Biochemist: The target is a DUF3284 domain-containing protein from Ligilactobacillus salivarius.

Target sequence: MKAVTTLHVSAKYLFERIADKTLYDIFQTTGQELSLNELQGYSYLTKIDMYNEAQITITSVLPYSKFQYITDTADSHVTETYKFKSLAQDKVEVTFEQIEVTSNFLKAVANKITNISLGWLKKHNFKKVLKHLETGY

Starting minibinder sequence: DSLKILKIFKKILKRMIKKLEKMLKEAKESKPKDEEEHKEYIDDLENDKEEAEEVLKEVEEAIEKAEQ

Predicted complex (target, then binder):
């Protein structure tokens, strides 16, 4: 899944909002208060739902251009990447890309069908959250 | 079982692609009030269609191998 949108904020501002959310999530899950420079390489366990756990690994933290993490479950490996392209001092193009690899072909196809069926809703919610962050600028 | 599931997936994917093609045609023929938002909507639909077509190709190849 890939989504692209343009926001009227700086790349720095938006990157820091996404990184701050990640720091908050880590604190809520583990009790650890990390700084931005401690994120790359950090890994932790979280619950997806009542029965399933995931391991999240922050693989790339490049201020103010890229933020990437991997979510591993029993049968899937999902890489999620934010890329920030500064178009002007107060204008940024954000690309979000999600790549999923699963070990079971039938499950992989089922997941892709589900993701496409929900694709507009997921992209709409992604853009809505980002557009809301503009209001805090 | 596996083959039956794959054939069901093929049918679902073909319906999804046909629906996305119809939505794209209607969107491209409409006159938008917000050009940027309209372009993002069309881009989103095209990306969804491309993804569905790629998955359909994978499913069709799997069916072909299973029927050999």
């Amino acid at each position: 899944m890939k989504a692209v949108t343009t926001l009227h904020v700086s790349a720095k501002y938006l990157f820091e909002r996404i990184a701050d959310k990640t720091l908050y999530d880590i604190f809520q899950t583990t009790g650890q208060e990390l700084s931005l420079n401690e994120l790359q390489g950090y890994s932790y366990l979280t619950k997806i739902d009542m029965y399933n756990e995931a391991q999240i690994t922050i693989t790339s933290v490049l201020p103010y251009s890229k933020f990437q993490y991997i979510t591993d479950t029993a049968d899937s490996h999902v890489t999620e990447t934010y890329k920030f392209k500064s178009l002007a001092q107060d204008k940024v193009e954000v690309t979000f890309e999600q790549i999923e690899v699963t070990s079971n072909f039938l499950k992989a196809v089922a997941n892709k069908i589900t993701n496409i069926s929900l694709g507009w809703l997921k992209k709409h919610n992604f853009k809505k959250v980002l557009k809301h962050l503009e209001t805090g600028y | 079982d596996s083959l039956k599931i794959l054939k069901i997936f093929k049918k679902i994917l073909k319906r999804m692609i046909k629906k996305l093609e119809k939505m794209l045609k209607e969107a491209k023929e409409s006159k938008p009030k917000d050009e940027e938002e309209h372009k993002e909507y069309i881009d989103d639909l095209e990306n969804d269609k491309e993804e569905a077509e790629e998955v359909l190709k994978e499913v069709e190849e799997a069916i072909e191998k299973a029927e050999q």

All structures and outcomes here come from computation rather than laboratory measurement.

What happens in the first candidate, with the binder mutation F9→L?

Structural biologist: Predicted affinity is about unchanged. In the binder's first helix, F9 lies against a hydrophobic helical patch formed by target L106, V109, A110 and I113. The smaller leucine keeps V109 and I113, which appears sufficient in this setting. The starting design remains the running best.

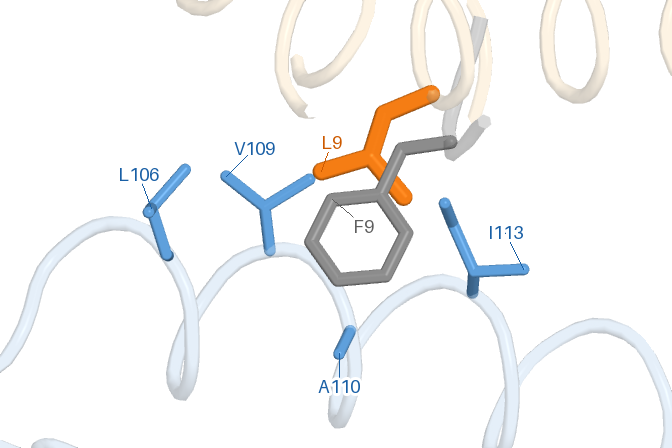
Binder F9→L beside target L106, V109, A110 and I113, with the old side chain gray, the new one orange and target residues blue. Here and below, any dashes link polar atoms that lie close in one sampled model; the description keeps to bonds found in a majority of the models.

Biochemist: What about I5→T with H38→N?

Structural biologist: Predicted binding stays much the same, so neither is kept. Binder I5, in the first helix, rests on target L106, which the shorter, more polar threonine only grazes. Position 38, in the second helix, has no consistent target contact with either side chain. Binder E40 also loses its hydrogen bond and packing with target T5, at no evident net cost.

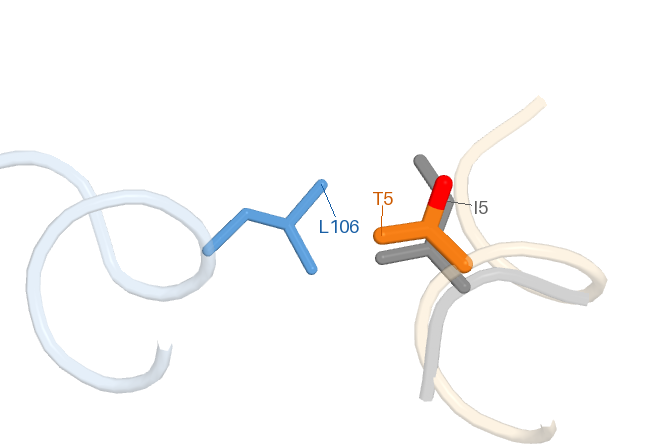
Binder I5→T beside target L106.

Biochemist: How does F9→I fare alongside E40→H?

Structural biologist: Predicted affinity falls, and the pair is dropped. Isoleucine retains only target V109 from the hydrophobic patch. In the second helix, E40 hydrogen-bonds to target T5 and forms a salt bridge with K127. Histidine instead lies against target V4 and T5 and hydrogen-bonds to T6. Binder V55 gains contact with target V109, but binder D44 loses a backbone hydrogen bond with target K123. Reduced packing or the missing charge pair could be responsible.

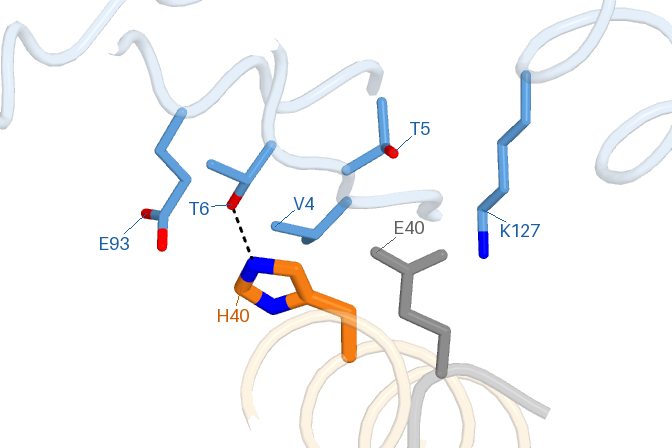
Binder E40→H with target V4, T5, T6 and K127.

Biochemist: And E36→R with D48→G?

Structural biologist: This candidate is predicted to bind more weakly and is set aside. Both positions are in the second helix. Arginine turns a glancing contact with target T6 into packing and a hydrogen bond, but brings positive charge near target K91. Glycine removes D48's salt bridge to target K123, though binder D44 picks one up. Contacts between binder F9 and target L106, and binder E40 and target T5, also disappear. Charge repulsion and glycine's poor support for helices are both plausible causes.

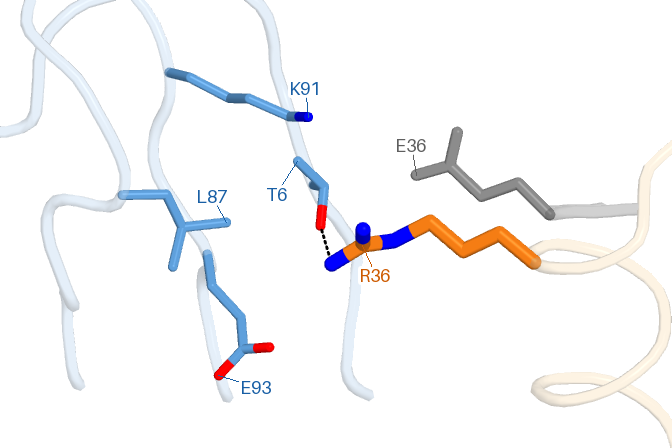
Binder E36→R with target T6, L87, K91 and E93.

Biochemist: What does F9→A do alone?

Structural biologist: It leaves predicted affinity roughly level, and the running best stands. Alanine's methyl group only brushes target V109 and I113, where the ring covers the patch. The contacts don't explain why losing so much packing costs so little.

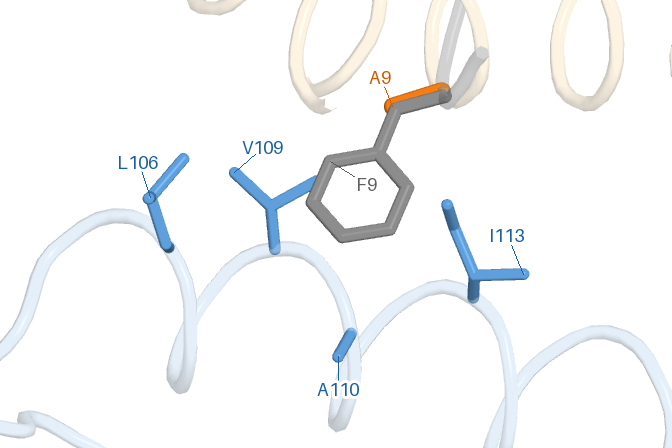
Binder F9→A facing target L106, V109, A110 and I113.

Biochemist: Suppose F9→R comes with L13→F?

Structural biologist: Predicted affinity falls sharply, so both are discarded. Binder F9 and L13, a turn apart, share contact with target I113. The variant has no reliably modelled placement, leaving its new contacts unknown. Arginine may put charge against a greasy surface, and phenylalanine may crowd its neighbors, but their effects cannot be separated.

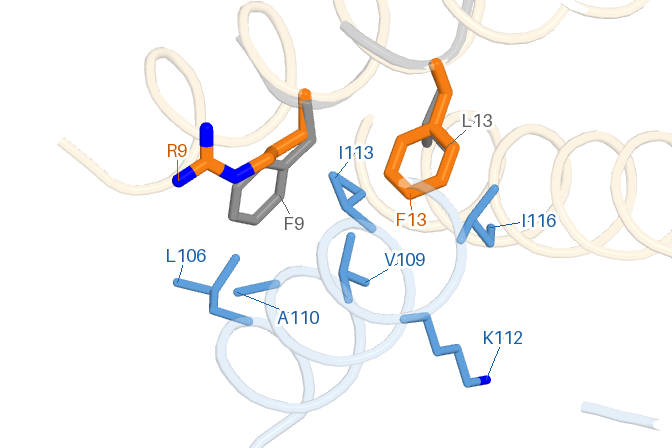
Binder F9→R and L13→F laid onto the earlier design's pose, near target L106, V109, I113 and I116.

Biochemist: What comes of M16→G and D48→S?

Structural biologist: The pair is expected to bind more weakly and is not retained. In the running best, first-helix M16 touches target I116, while D48 pairs with target K123. Glycine removes the former side chain and may loosen the helix, and serine removes the latter's charge. Either could matter, though this complex is too uncertain to show new contacts.

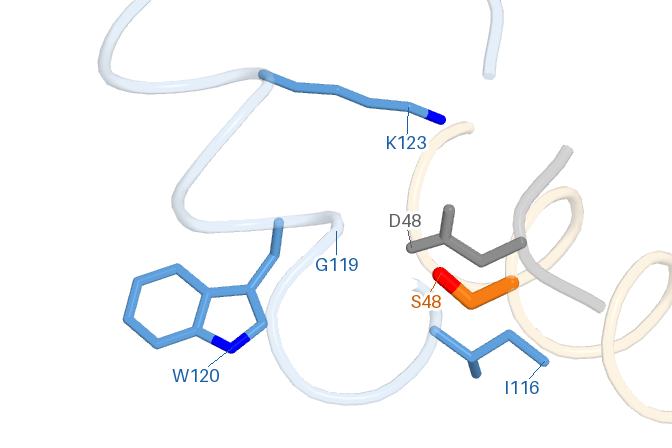
Binder D48→S with target I116, G119, W120 and K123.

Biochemist: And D44→R by itself?

Structural biologist: Predicted affinity falls, so the starting design stays. From the second helix, D44 meets target K123 through packing and a backbone hydrogen bond, and forms a salt bridge with K127. A long, positive arginine probably suits those lysines poorly, although no dependable pose is available to confirm that.

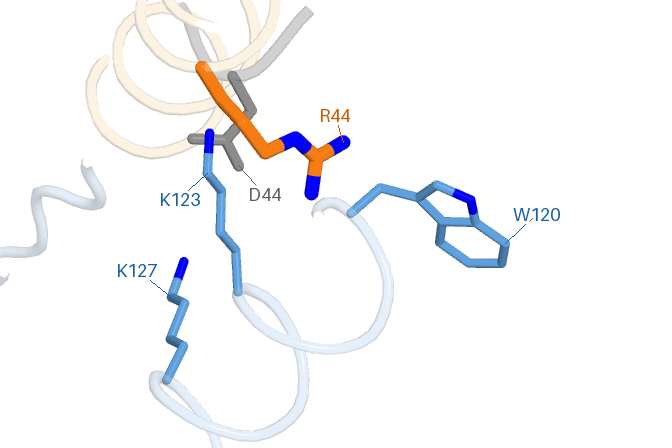
Binder D44→R with target W120, K123 and K127.

Biochemist: How about M16→Q with N47→F?

Structural biologist: This candidate is predicted to bind more tightly and becomes the running best. Glutamine preserves methionine's contact with target I116, while its amide adds hydrogen bonds to S117 and the backbone of I113. In the second helix, N47 only skims target K2 and K123, whereas phenylalanine settles against K2, a strand residue whose long hydrocarbon stem can support a ring.

Binder I12 and V55 also gain contact with target I113 and V109, respectively, while binder E51 leaves target I116. Both the hydrogen bonds and the added packing may help, so neither mutation gets sole credit.

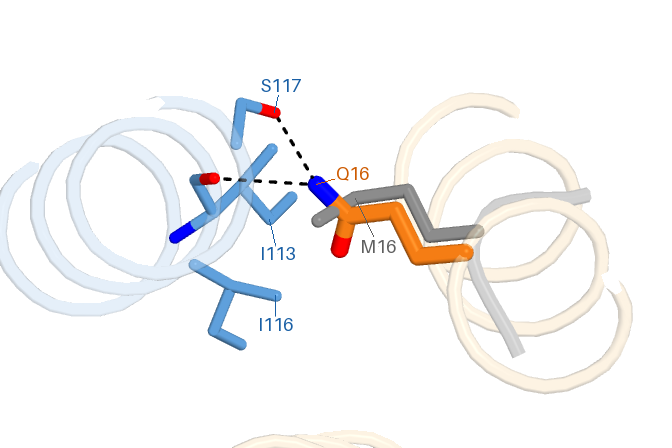
Binder M16→Q with target I113, I116 and S117.

Biochemist: On that design, what do E40→D and E53→Q do?

Structural biologist: They lower predicted affinity and are left behind. Binder E40 hydrogen-bonds to target T5 and the backbone of T6, and pairs with K127. Aspartate has the same charge but is a carbon shorter, and here it scarcely reaches K127. Second-helix position 53 makes no lasting target contact before or after, so lost reach at 40 is the likelier explanation.

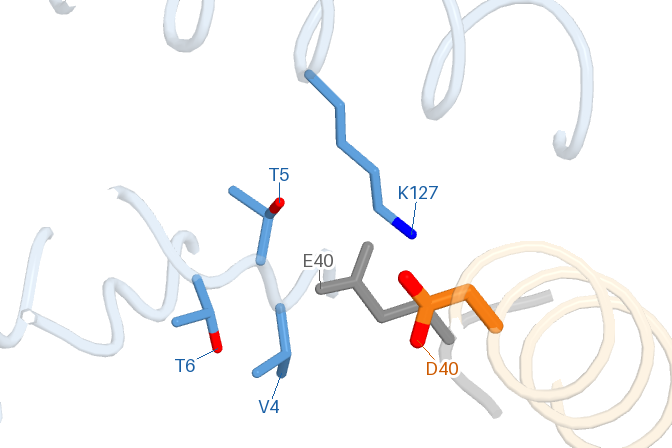
Binder E40→D with target V4, T5, T6 and K127.

Biochemist: What about S2→Y and E58→A?

Structural biologist: There is little change in predicted affinity, and neither is adopted. Near the start of the first helix, tyrosine leans on target L106, which serine hardly reaches. In the second helix, alanine keeps E58's contact with target F105, while binder E51 gains a salt bridge to target K112. The added contacts bring no clear net benefit.

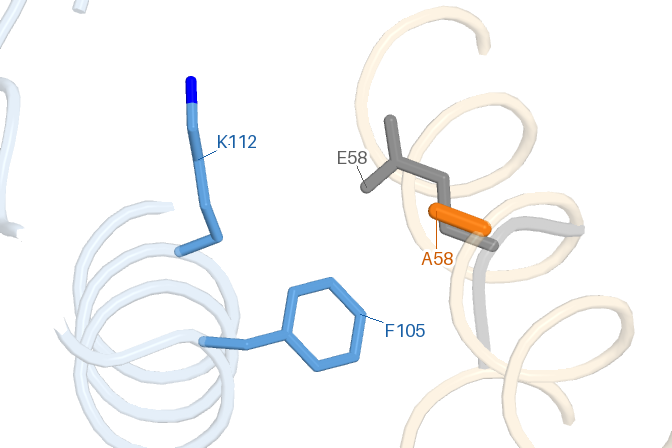
Binder E58→A beside target F105 and K112.

Biochemist: What happens with D44→N?

Structural biologist: Predicted affinity rises greatly, making this the running best. In the preceding design, D44 rests against target K123 and pairs with K127. Asparagine gives up that salt bridge but keeps the packing, adding a hydrogen bond to the backbone of target V4 and a backbone hydrogen bond with K123. Unlike aspartate, its side chain can donate hydrogen bonds, which may suit the target strand.

Nearby, binder E36 gains a salt bridge to target K91, and binder E40 and F47 reach target V4 and A3, respectively, although binder Y41 loses target W120. Given arginine's earlier result, the benefit probably reflects the fit of a compact amide more than simply removing negative charge.

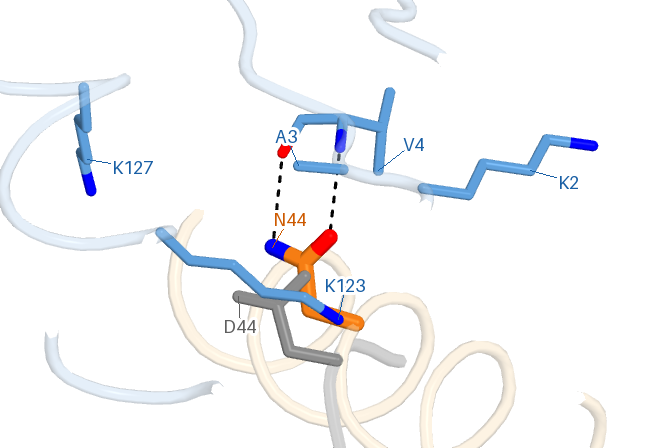
Binder D44→N with target K2, A3, V4, K123 and K127.

Biochemist: And F47→D?

Structural biologist: The candidate is predicted to bind far more weakly, so F47 stays. The ring spreads over target K2, A3 and V4, while aspartate makes only marginal contact with K2 and K123. Binder E40 also loses its packing with target V4. Even with lysines nearby, covering the strand seems more valuable here than offering an opposite charge.

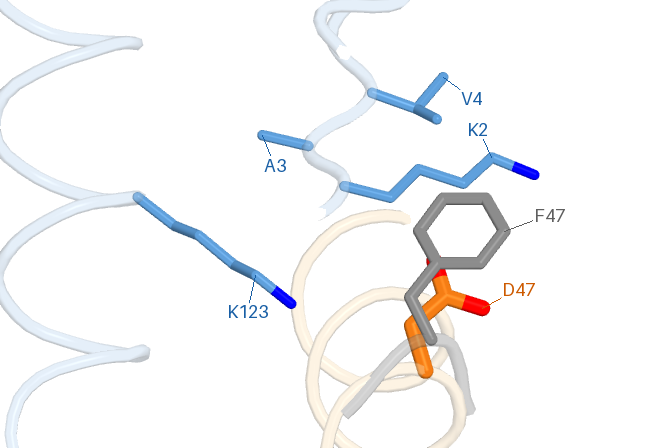
Binder F47→D with target K2, A3, V4 and K123.

Biochemist: What does F9→L do on the current running best?

Structural biologist: This time predicted affinity falls, and F9 is retained. Leucine again holds target V109 and I113 while losing L106 and A110. The starting design tolerates the same loss, and even alanine, so these contacts alone don't explain the difference. The ring's value apparently depends on the rest of the binder.

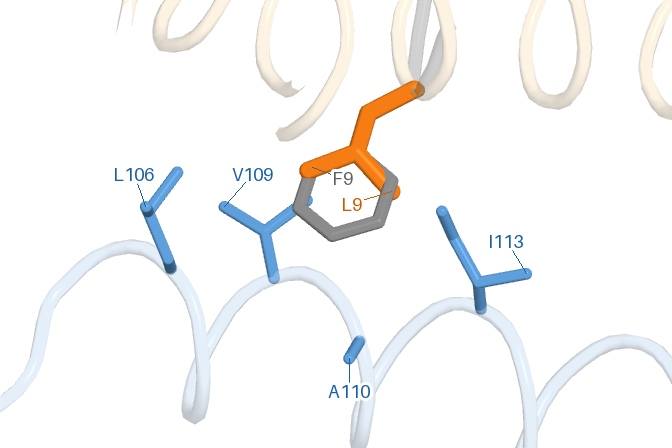
Binder F9→L against target L106, V109, A110 and I113.

Biochemist: How do E40→D and E58→A fare together?

Structural biologist: Predicted affinity holds about steady, leaving the running best in place. Aspartate loses target V4, the T5 hydrogen bond and the K127 salt bridge, yet still touches T5 and hydrogen-bonds to T6, including its backbone. That retained hold on the strand may explain why shortening is tolerated here. Alanine keeps target F105 but loses the salt bridge to K112. Binder E51 leaves target I116 and pairs with that lysine, possibly compensating.

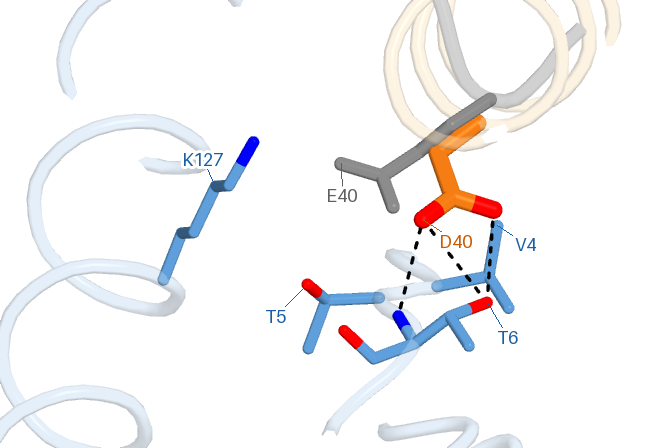
Binder E40→D near target V4, T5, T6 and K127.

Biochemist: And F9→L with E58→P?

Structural biologist: Predicted affinity falls steeply, and neither is carried forward. Leucine again gives up target L106 and A110. Proline keeps target F105 and loses the K112 salt bridge, which binder E51 takes over, much as with alanine. Since leucine alone costs less, proline probably adds a penalty these contacts don't reveal: it lacks the backbone hydrogen needed for regular helical bonding and may distort the second helix.

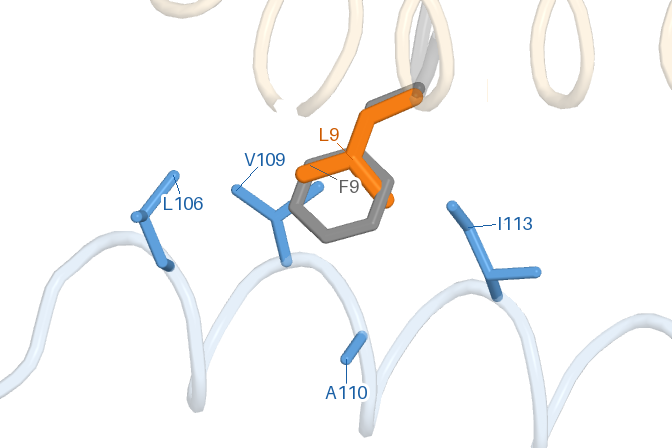
Binder F9→L with target L106, V109, A110 and I113.

Biochemist: Which design is best overall?

Structural biologist: The one carrying M16→Q, D44→N and N47→F. It is predicted to bind far more tightly than the start, with a confidently modelled interface.

Final sequence: DSLKILKIFKKILKRQIKKLEKMLKEAKESKPKDEEEHKEYIDNLEFDKEEAEEVLKEVEEAIEKAEQ

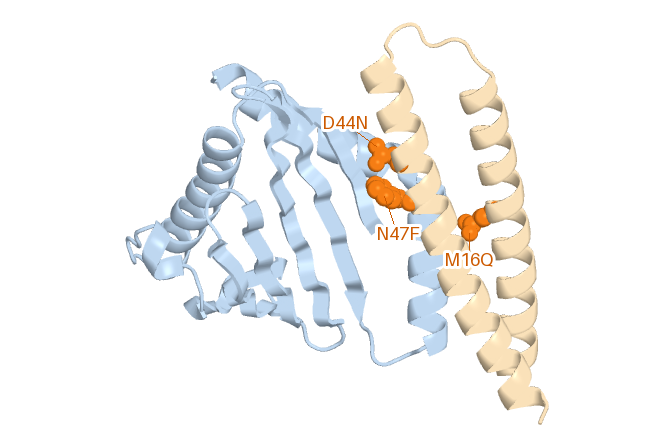
The whole final complex, with the target pale blue, the binder pale orange and side chains that differ from the start as orange spheres.

Biochemist: What does this target want from a binder?

Structural biologist: Along the target's strand from K2 to T6, the predictions favor a compact amide at binder position 44 to hydrogen-bond with the backbone, and a broad hydrophobic side chain such as phenylalanine at 47. Single mutations support these most clearly. Evidence from paired mutations suggests an acid at 40 that reaches the strand, aspartate at 48 facing target K123, and glutamine at 16 for both packing and hydrogen bonding around target I113 to S117.

The target's helical patch from F105 to I113 is covered by hydrophobic binder residues I5, L6, F9, I12, L13, V59 and A62, with phenylalanine preferred over leucine at 9 in the final setting. The predictions argue against arginine at 44 and aspartate at 47. Less directly, they discourage positive charge at 9 or 36, and glycine or proline within the contacting helices.